# Hemolysin and a small designed binder: a case study in recognition

The target is hemolysin from Pseudomonadota, possibly a single domain of it: MSHNQYQQFNVGPGGALLNNSATLVNTQLAGYISGNPNLKNGSARIILNEVTQPNPSQLRGYLEVAGQRAQVVIANPWGITCSGCGFINTPQATLTTARRN
The starting binder, a single chain of 85 residues: LKITFKLEPYQPTPMRFELPGIIIDAVWDDNGNTTLTIYPDEDSDEILDEDDVEEILSNIETLEDYDIYYKIEDNKIIIYFYLKQ

Co-folded model of the target and the binder:
């Protein structure tokens, strides 16, 4: 599992990439991108994006997993809006406002 | 502590929304119709009723584009959104 922490997490209408490839990879949103040097043990099967500050998330475009297909989780207890949001290269997307401790 | 979403036709990726005590699973068909299945998470004792249906619908934008039906069965709410012709 890849666990990313943010003060805020938003996706604009142009979309965003979660880079889950150790090497150069082709993407739908941005063409070829270089590998992610932070993949410590290879690609993840689950990518958790946790918001740690009281900033609601605005998801207004597509979020693409670059490289190895992975489940995407966006965790924000302060709120999540999906208006024009979508996901590429993931079997399921989870948006959670539930607290975990 | 809420999720607001705009219901869109033709979303191919299944989505899950996790709220305190409640899980909402969303799937889309090839005709632009959407089905929501709402149920308590495994550790919750919540009982779901018509007030919960109204609460869920109040957080969805673009409802005017759909004919909406629901049923409540075995403490699950199933809401069907049929895209208007």
């Amino acid at each position: 599992m890849s666990h990313n922490q943010y003060q805020q997490f938003n996706v604009g209408p142009g979309g965003a990439l979660l880079n889950n490839s150790a090497t150069l990879v082709n993407t739908q949103l941005a063409g070829y991108i270089s590998g992610n040097p932070n993949l410590k043990n290879g690609s993840a099967r689950i990518i958790l994006n946790e918001v740690t500050q009281p900033n609601p998330s605005q998801l207004r475009g597509y979020l693409e997993v670059a490289g190895q297909r992975a489940q995407v989780v966006i965790a924000n207890p302060w709120g999540i809006t999906c208006s024009g949001c979508g996901f590429i290269n993931t079997p399921q997307a989870t948006l959670t406002t539930a607290r975990r401790n | 502590l809420k999720i607001t979403f705009k219901l869109e036709p033709y979303q191919p990726t299944p989505m899950r929304f996790e709220l305190p005590g409640i899980i909402i699973d969303a799937v889309w068909d090839d005709n632009g119709n959407t089905t929501l299945t709402i149920y308590p998470d495994e550790d919750s004792d919540e009982i779901l009723d018509e007030d919960d249906v109204e609460e869920i619908l109040s957080n969805i934008e673009t409802l005017e584009d759909y004919d909406i039906y629901y049923k409540i069965e075995d403490n699950k709410i199933i809401i069907y959104f049929y895209l208007k012709q």

Every structure and every ranking described here is a computer prediction; nothing has been measured in a laboratory.

## K6R + E18N + P20Q

The starting design is the first reference. Its K6, on strand 1, pairs backbone to backbone with target C82 and packs against S83. E18, on strand 2, lies over T94 and T96, pairs through its backbone with L95 and T97, and makes a further backbone hydrogen bond to T96. P20, in the loop that follows, rests on A98. This variant changes all three binder residues.

It ranks far lower, and the reference stands. The model no longer settles on a dependable placement, so no new contacts can be read. K6R keeps the positive charge while E18N removes a negative one, but the trio cannot be separated here.

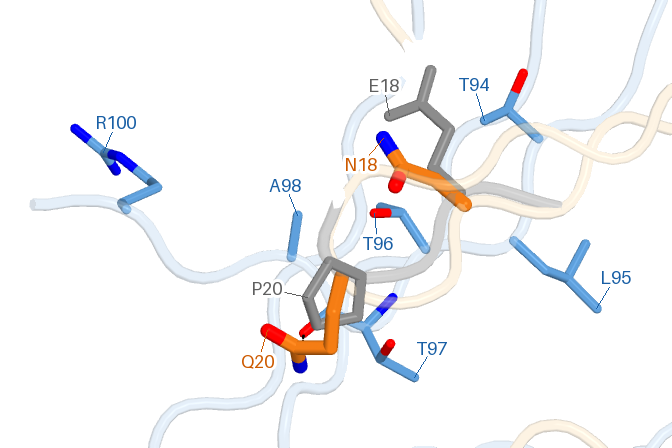
E18N and P20Q beside target residues T94, L95, T96, T97, A98 and R100, with the old side chains gray, the new ones orange and the target blue. Only one of the repeated predictions is pictured each time, with dashes for its possible hydrogen bonds; the description keeps to bonds found in a majority of the models.

## K2G + T4H + I38V

Binder K2, in the loop before strand 1, shares a backbone-to-backbone hydrogen bond with target I80. T4, on strand 1, does the same with I80 and C82. I38 sits on strand 4 and has no lasting contact with the target. The mutations replace a long charged side chain with none, a small polar one with an aromatic ring, and one oily residue with a slightly smaller one.

The variant ranks higher, and all three mutations carry forward into the new reference. G2 and H4 keep the same backbone pairing, and V38 remains away from the target. The contacts therefore do not explain the gain, nor show which mutation supplies it.

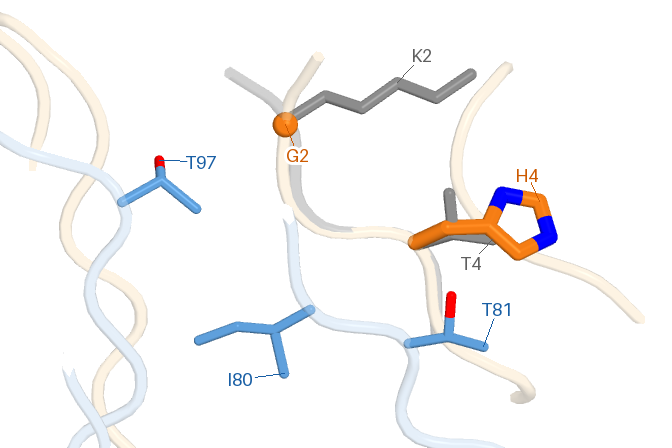
K2G and T4H near target residues I80, T81 and T97.

## P14M

P14 lies in the loop leading into strand 2, where its backbone pairs with that of target A93. Methionine is longer and more flexible.

This variant ranks far lower, so proline stays in the reference. M14 retains the pairing with A93, but the neighboring binder residue T13 shifts: it loses its packing on F87 and instead meets T90, by packing and by a side-chain hydrogen bond to the backbone. Proline's rigidity probably helps hold this loop in place.

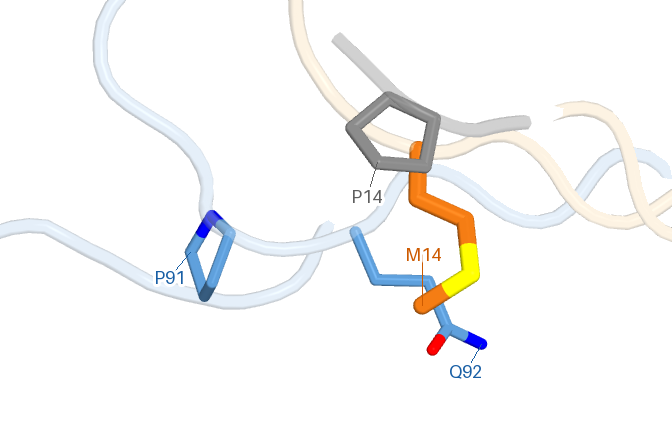
P14M beside target residues P91 and Q92.

## E18Y

Here E18 is changed alone. In the reference it covers target T94 and T96 and pairs along the backbone with L95 and T97. Tyrosine brings a large aromatic ring and no negative charge.

The result ranks far lower, and E18 is kept. Y18 preserves those contacts and even adds backbone pairing with A98. Nearby, however, M15 loses its packing on L95 and R16 its packing on T94. The bulky ring may disturb its neighbors, so more contact at one position does not guarantee a better interface.

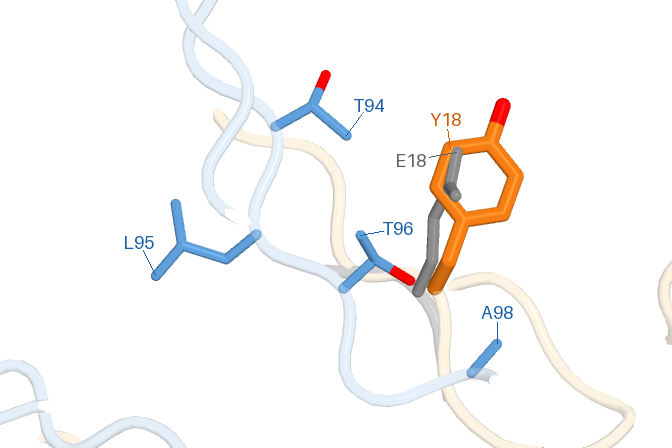
E18Y over target residues T94, L95, T96 and A98.

## F17L

F17, on strand 2 of the binder, packs on target L95. Leucine is also oily, but smaller and without a ring.

The variant ranks higher, and F17L joins the reference. L17 still packs on L95, while H4, across on strand 1, now packs on T81 as well. A plausible reading is that the smaller side chain suits this spot and lets its surroundings settle, though the change in contacts is modest.

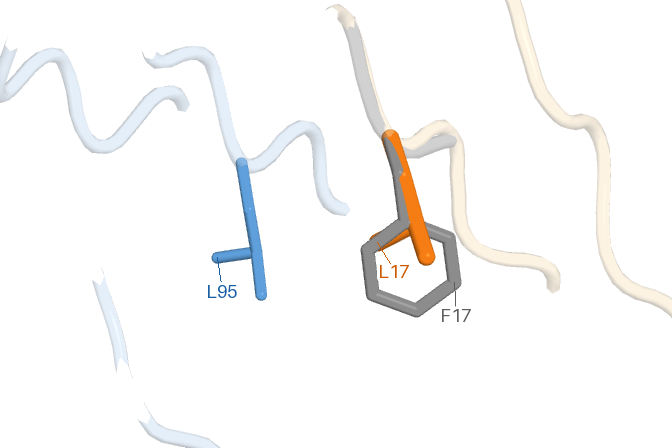
F17L against target residue L95.

## P14L + E18Q + L19V

P14 again contributes its backbone pairing with target A93. E18 packs on T94 and T96, pairs with L95 and T97, and in the current reference also forms a side-chain hydrogen bond with T96. L19, next along strand 2, only grazes T97 and A98.

Together the mutations rank far lower, and none is adopted. L14 gains packing on Q92, yet T13 again loses F87. Q18 keeps its backbone pairing and touches T96 and A98, but gives up T94 and the hydrogen bond to T96. V19 makes the same slight contact as before. Loss of the rigid proline and of the acidic charge may both contribute; this variant cannot divide the blame.

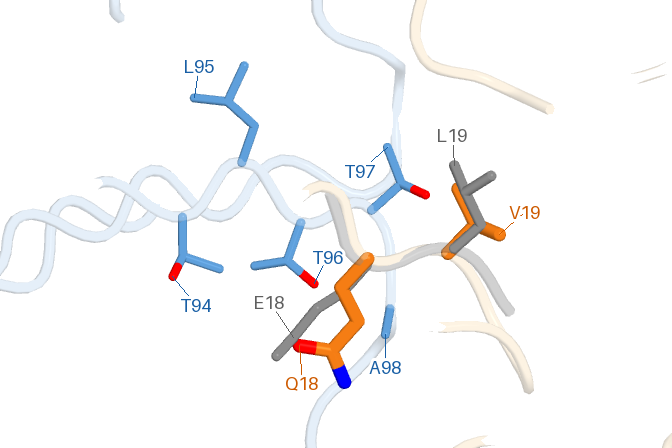
E18Q and L19V beside target residues T94, L95, T96, T97 and A98.

## I3L + P14L + L17I

Binder I3, on strand 1, packs on target L95 and T97, and L17 reaches L95 from strand 2. P14 holds its backbone link to A93. Each mutation exchanges one oily residue for another.

The variant ranks far lower, leaving the reference unchanged, and its predicted placement is too uncertain to yield contacts. Since oiliness is preserved throughout, side-chain shape or the loss of proline may matter, but the three effects remain tangled.

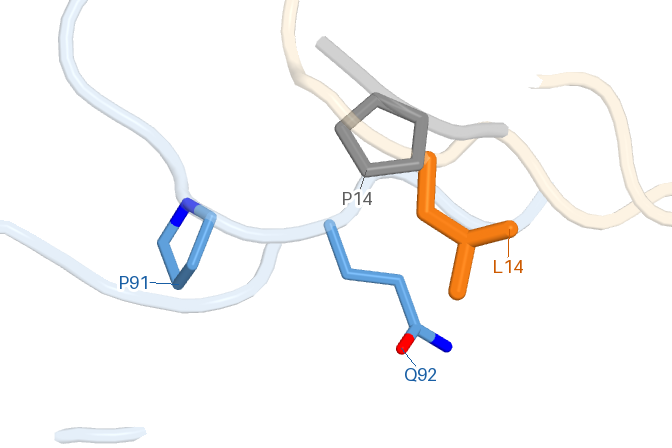
P14L near target residues P91 and Q92.

## E18R

This single mutation reverses the charge at E18, the residue that packs on target T94 and T96, pairs with L95 and T97, and bonds to T96 through its side chain.

The variant ranks lower, by a plain rather than a large margin, and glutamate remains. R18 reproduces the packing and the backbone pairing, but its hydrogen bond to T96 now comes from the backbone. With so much contact preserved, the lost negative charge is the likeliest cause.

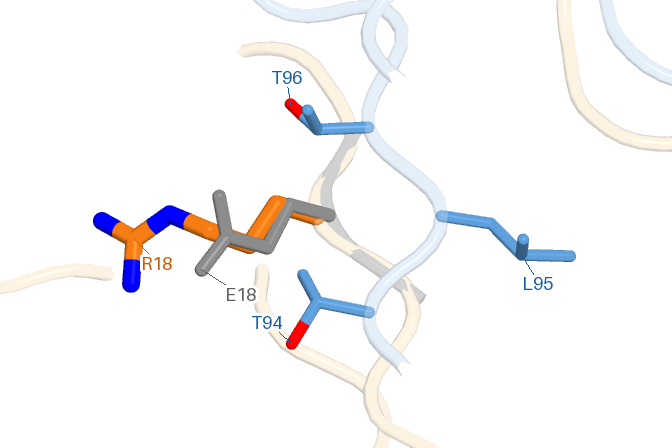
E18R over target residues T94, L95 and T96.

## Q11A

Q11 sits in the loop between strands 1 and 2 of the binder, lightly brushing target Y62, C85, G86 and F87. Alanine cuts the side chain short and removes its polar amide.

The variant ranks far lower, and Q11 is retained. A11 has no lasting contact, and T13 loses its packing on F87. The missing polar group is a reasonable suspect, although such light contacts hardly account for so large a drop.

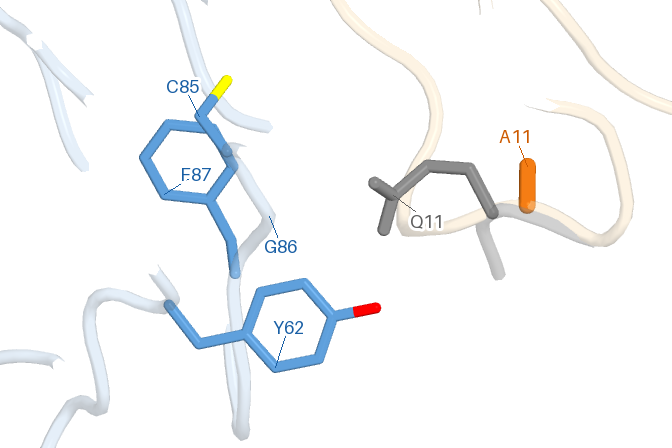
Q11A near target residues Y62, C85, G86 and F87.

## M15D

M15, on strand 2, packs its oily side chain on target F87 and L95. Aspartate is shorter and negatively charged.

This variant ranks far lower, and the reference keeps methionine. No trustworthy placement emerges. A charge set against two oily target residues is expected to be costly, which fits the result.

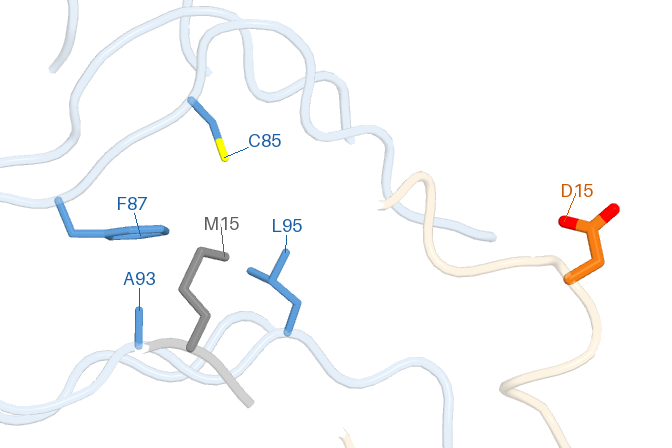
M15D, laid onto the earlier design's pose, near target residues C85, F87, A93 and L95.

## Q11I

The same loop glutamine, with its faint contacts to target Y62, C85, G86 and F87, now becomes isoleucine, which has bulk but no polar group.

The variant ranks lower, though the fall is smaller than with alanine, and Q11 stays. I11 makes no lasting contact either. Both replacements lack the amide, so polarity probably matters here; the added bulk may soften the loss.

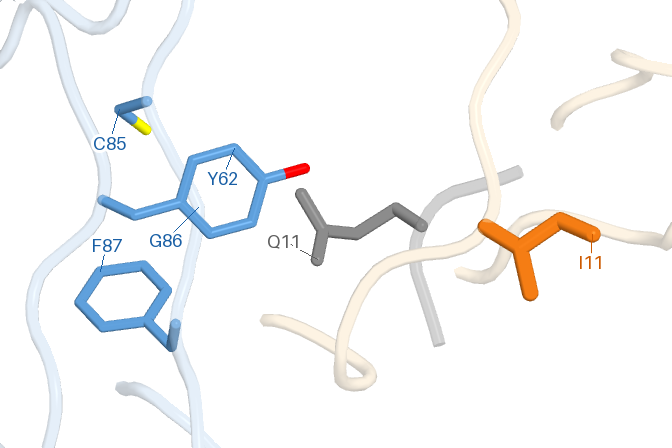
Q11I near target residues Y62, C85, G86 and F87.

## F5Y + E8P + R16L

Binder F5, on strand 1, packs on target C82. E8, in the following loop, just reaches G84. R16, on strand 2, pairs through its backbone with A93 and L95 and lies over T94.

The trio ranks far lower and is set aside. The binder adopts a different pose: Y5 only skims target Q28, P8 packs on Y62 and bonds to it through its backbone, and L16 has no stable partner. The original strand pairing at R16 is gone, but which mutation causes the shift is unclear.

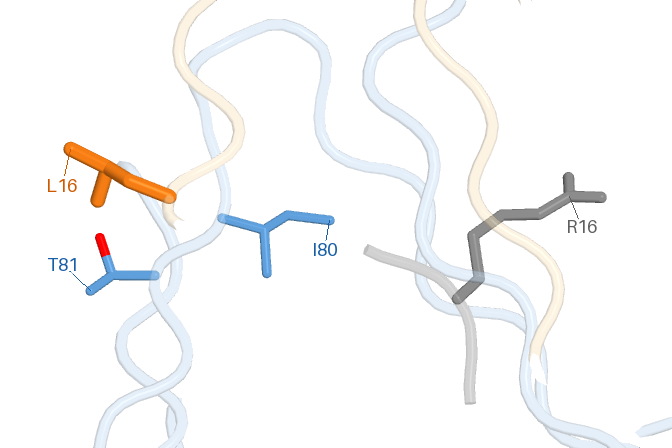
R16L near target residues I80 and T81, with the old binder laid onto the new pose.

## E18N

E18N, seen earlier within a trio, is now alone. E18 still packs on target T94 and T96, pairs with L95 and T97, and bonds to T96 through its side chain.

The variant ranks lower, a plain loss, and E18 is kept. N18 holds the backbone pairing and touches T96, but no longer covers T94, and only its backbone bonds to T96. A shorter, uncharged side chain fits that loss.

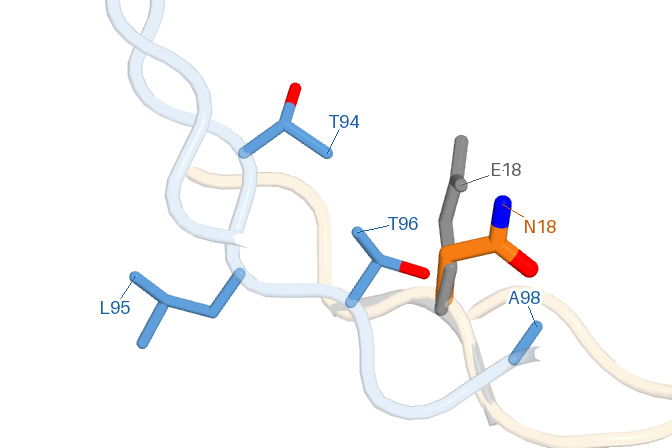
E18N beside target residues T94, L95, T96 and A98.

## R16A

R16 pairs backbone to backbone with target A93 and L95 while its long side chain packs on T94. Alanine removes nearly all of that side chain and its positive charge.

The variant ranks far lower, and arginine remains. The model finds no reliable placement. The backbone could in principle still pair, so the missing reach and charge are the probable loss.

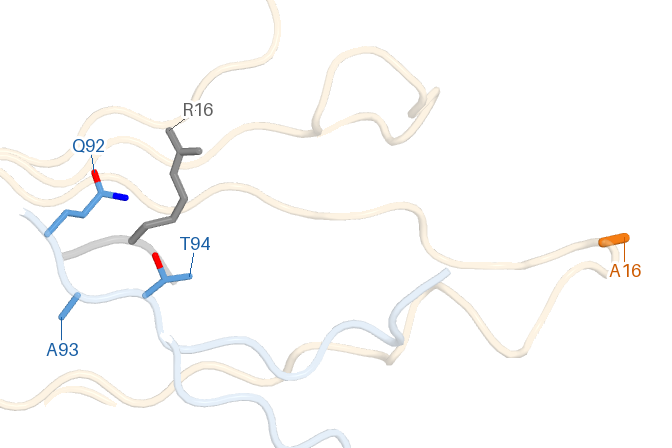
R16A, laid onto the earlier design's pose, near target residues Q92, A93 and T94.

## G2N + L19D + L83K

Binder G2 pairs through its backbone with target I80, L19 lightly touches T97 and A98, and L83, on strand 6, has no lasting target contact. The mutations add a polar side chain and two charged ones.

The variant ranks far lower, and the reference is unchanged. Its placement is not dependable. Putting charges in place of two oily leucines may be harmful, but the contacts cannot say which mutation matters most.

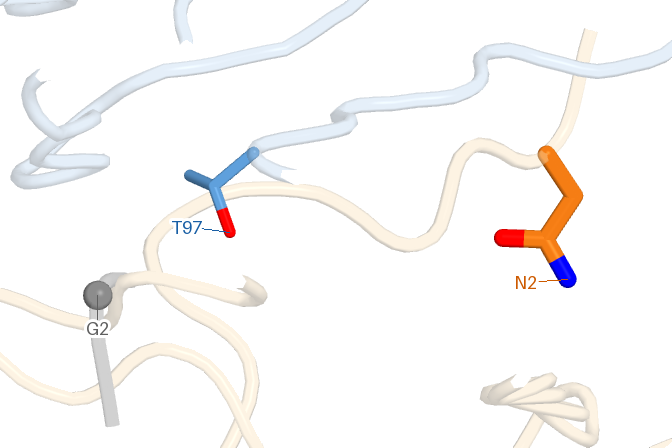
G2N, laid onto the earlier design's pose, near target residue T97.

## E8A + L17H + E18F

E8 barely meets target G84, L17 packs on L95, and E18 covers T94 and T96 with its backbone pairing and side-chain hydrogen bond in place. The mutations remove two negative charges and put a polar ring where leucine was.

This variant also ranks far lower, without a settled pose, and nothing is carried forward. Loss of the charge at E18 and of the oily contact at L17 are both plausible causes, not separable here.

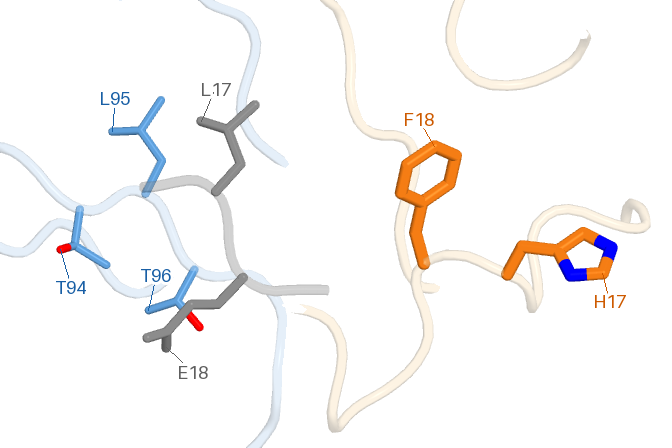
E18F and L17H, laid onto the earlier design's pose, near target residues T94, L95 and T96.

## The final design

The best-ranked design carries K2G, T4H, F17L and I38V, and ranks far higher than the starting one: LGIHFKLEPYQPTPMRLELPGIIIDAVWDDNGNTTLTVYPDEDSDEILDEDDVEEILSNIETLEDYDIYYKIEDNKIIIYFYLKQ

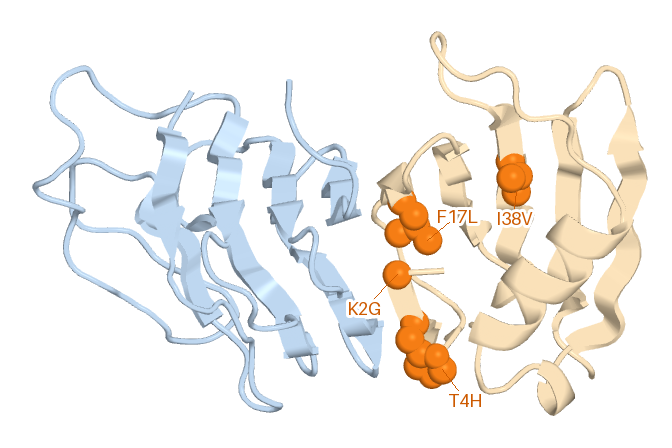
The whole final complex, with the target pale blue, the binder pale orange and the side chains that differ from the start shown as orange spheres.

## What this target wants from a binder

The predictions favor a binder that lines two strands along the target's exposed backbone, strand 1 beside I80 and C82 and strand 2 beside A93, L95 and T97. Good pairing is not enough, since several low-ranked variants keep it.

Between the strands, target L95 favors oily partners: I3, M15 and L17. Leucine outranks phenylalanine at 17, and a charge at 15 is to be avoided. Position 18 favors glutamate; every replacement ranks lower, alone or in company, and all of them lose the negative charge. Position 16 favors arginine, with its reach over T94.

In the loop, P14 is best kept, as methionine alone fails badly and leucine appears only in poorly ranked combinations. Q11 favors its polar amide, and T13 should stay free to pack on F87. Glycine at 2 and histidine at 4 belong to the best design, but they arrived together with I38V, so their separate value remains open.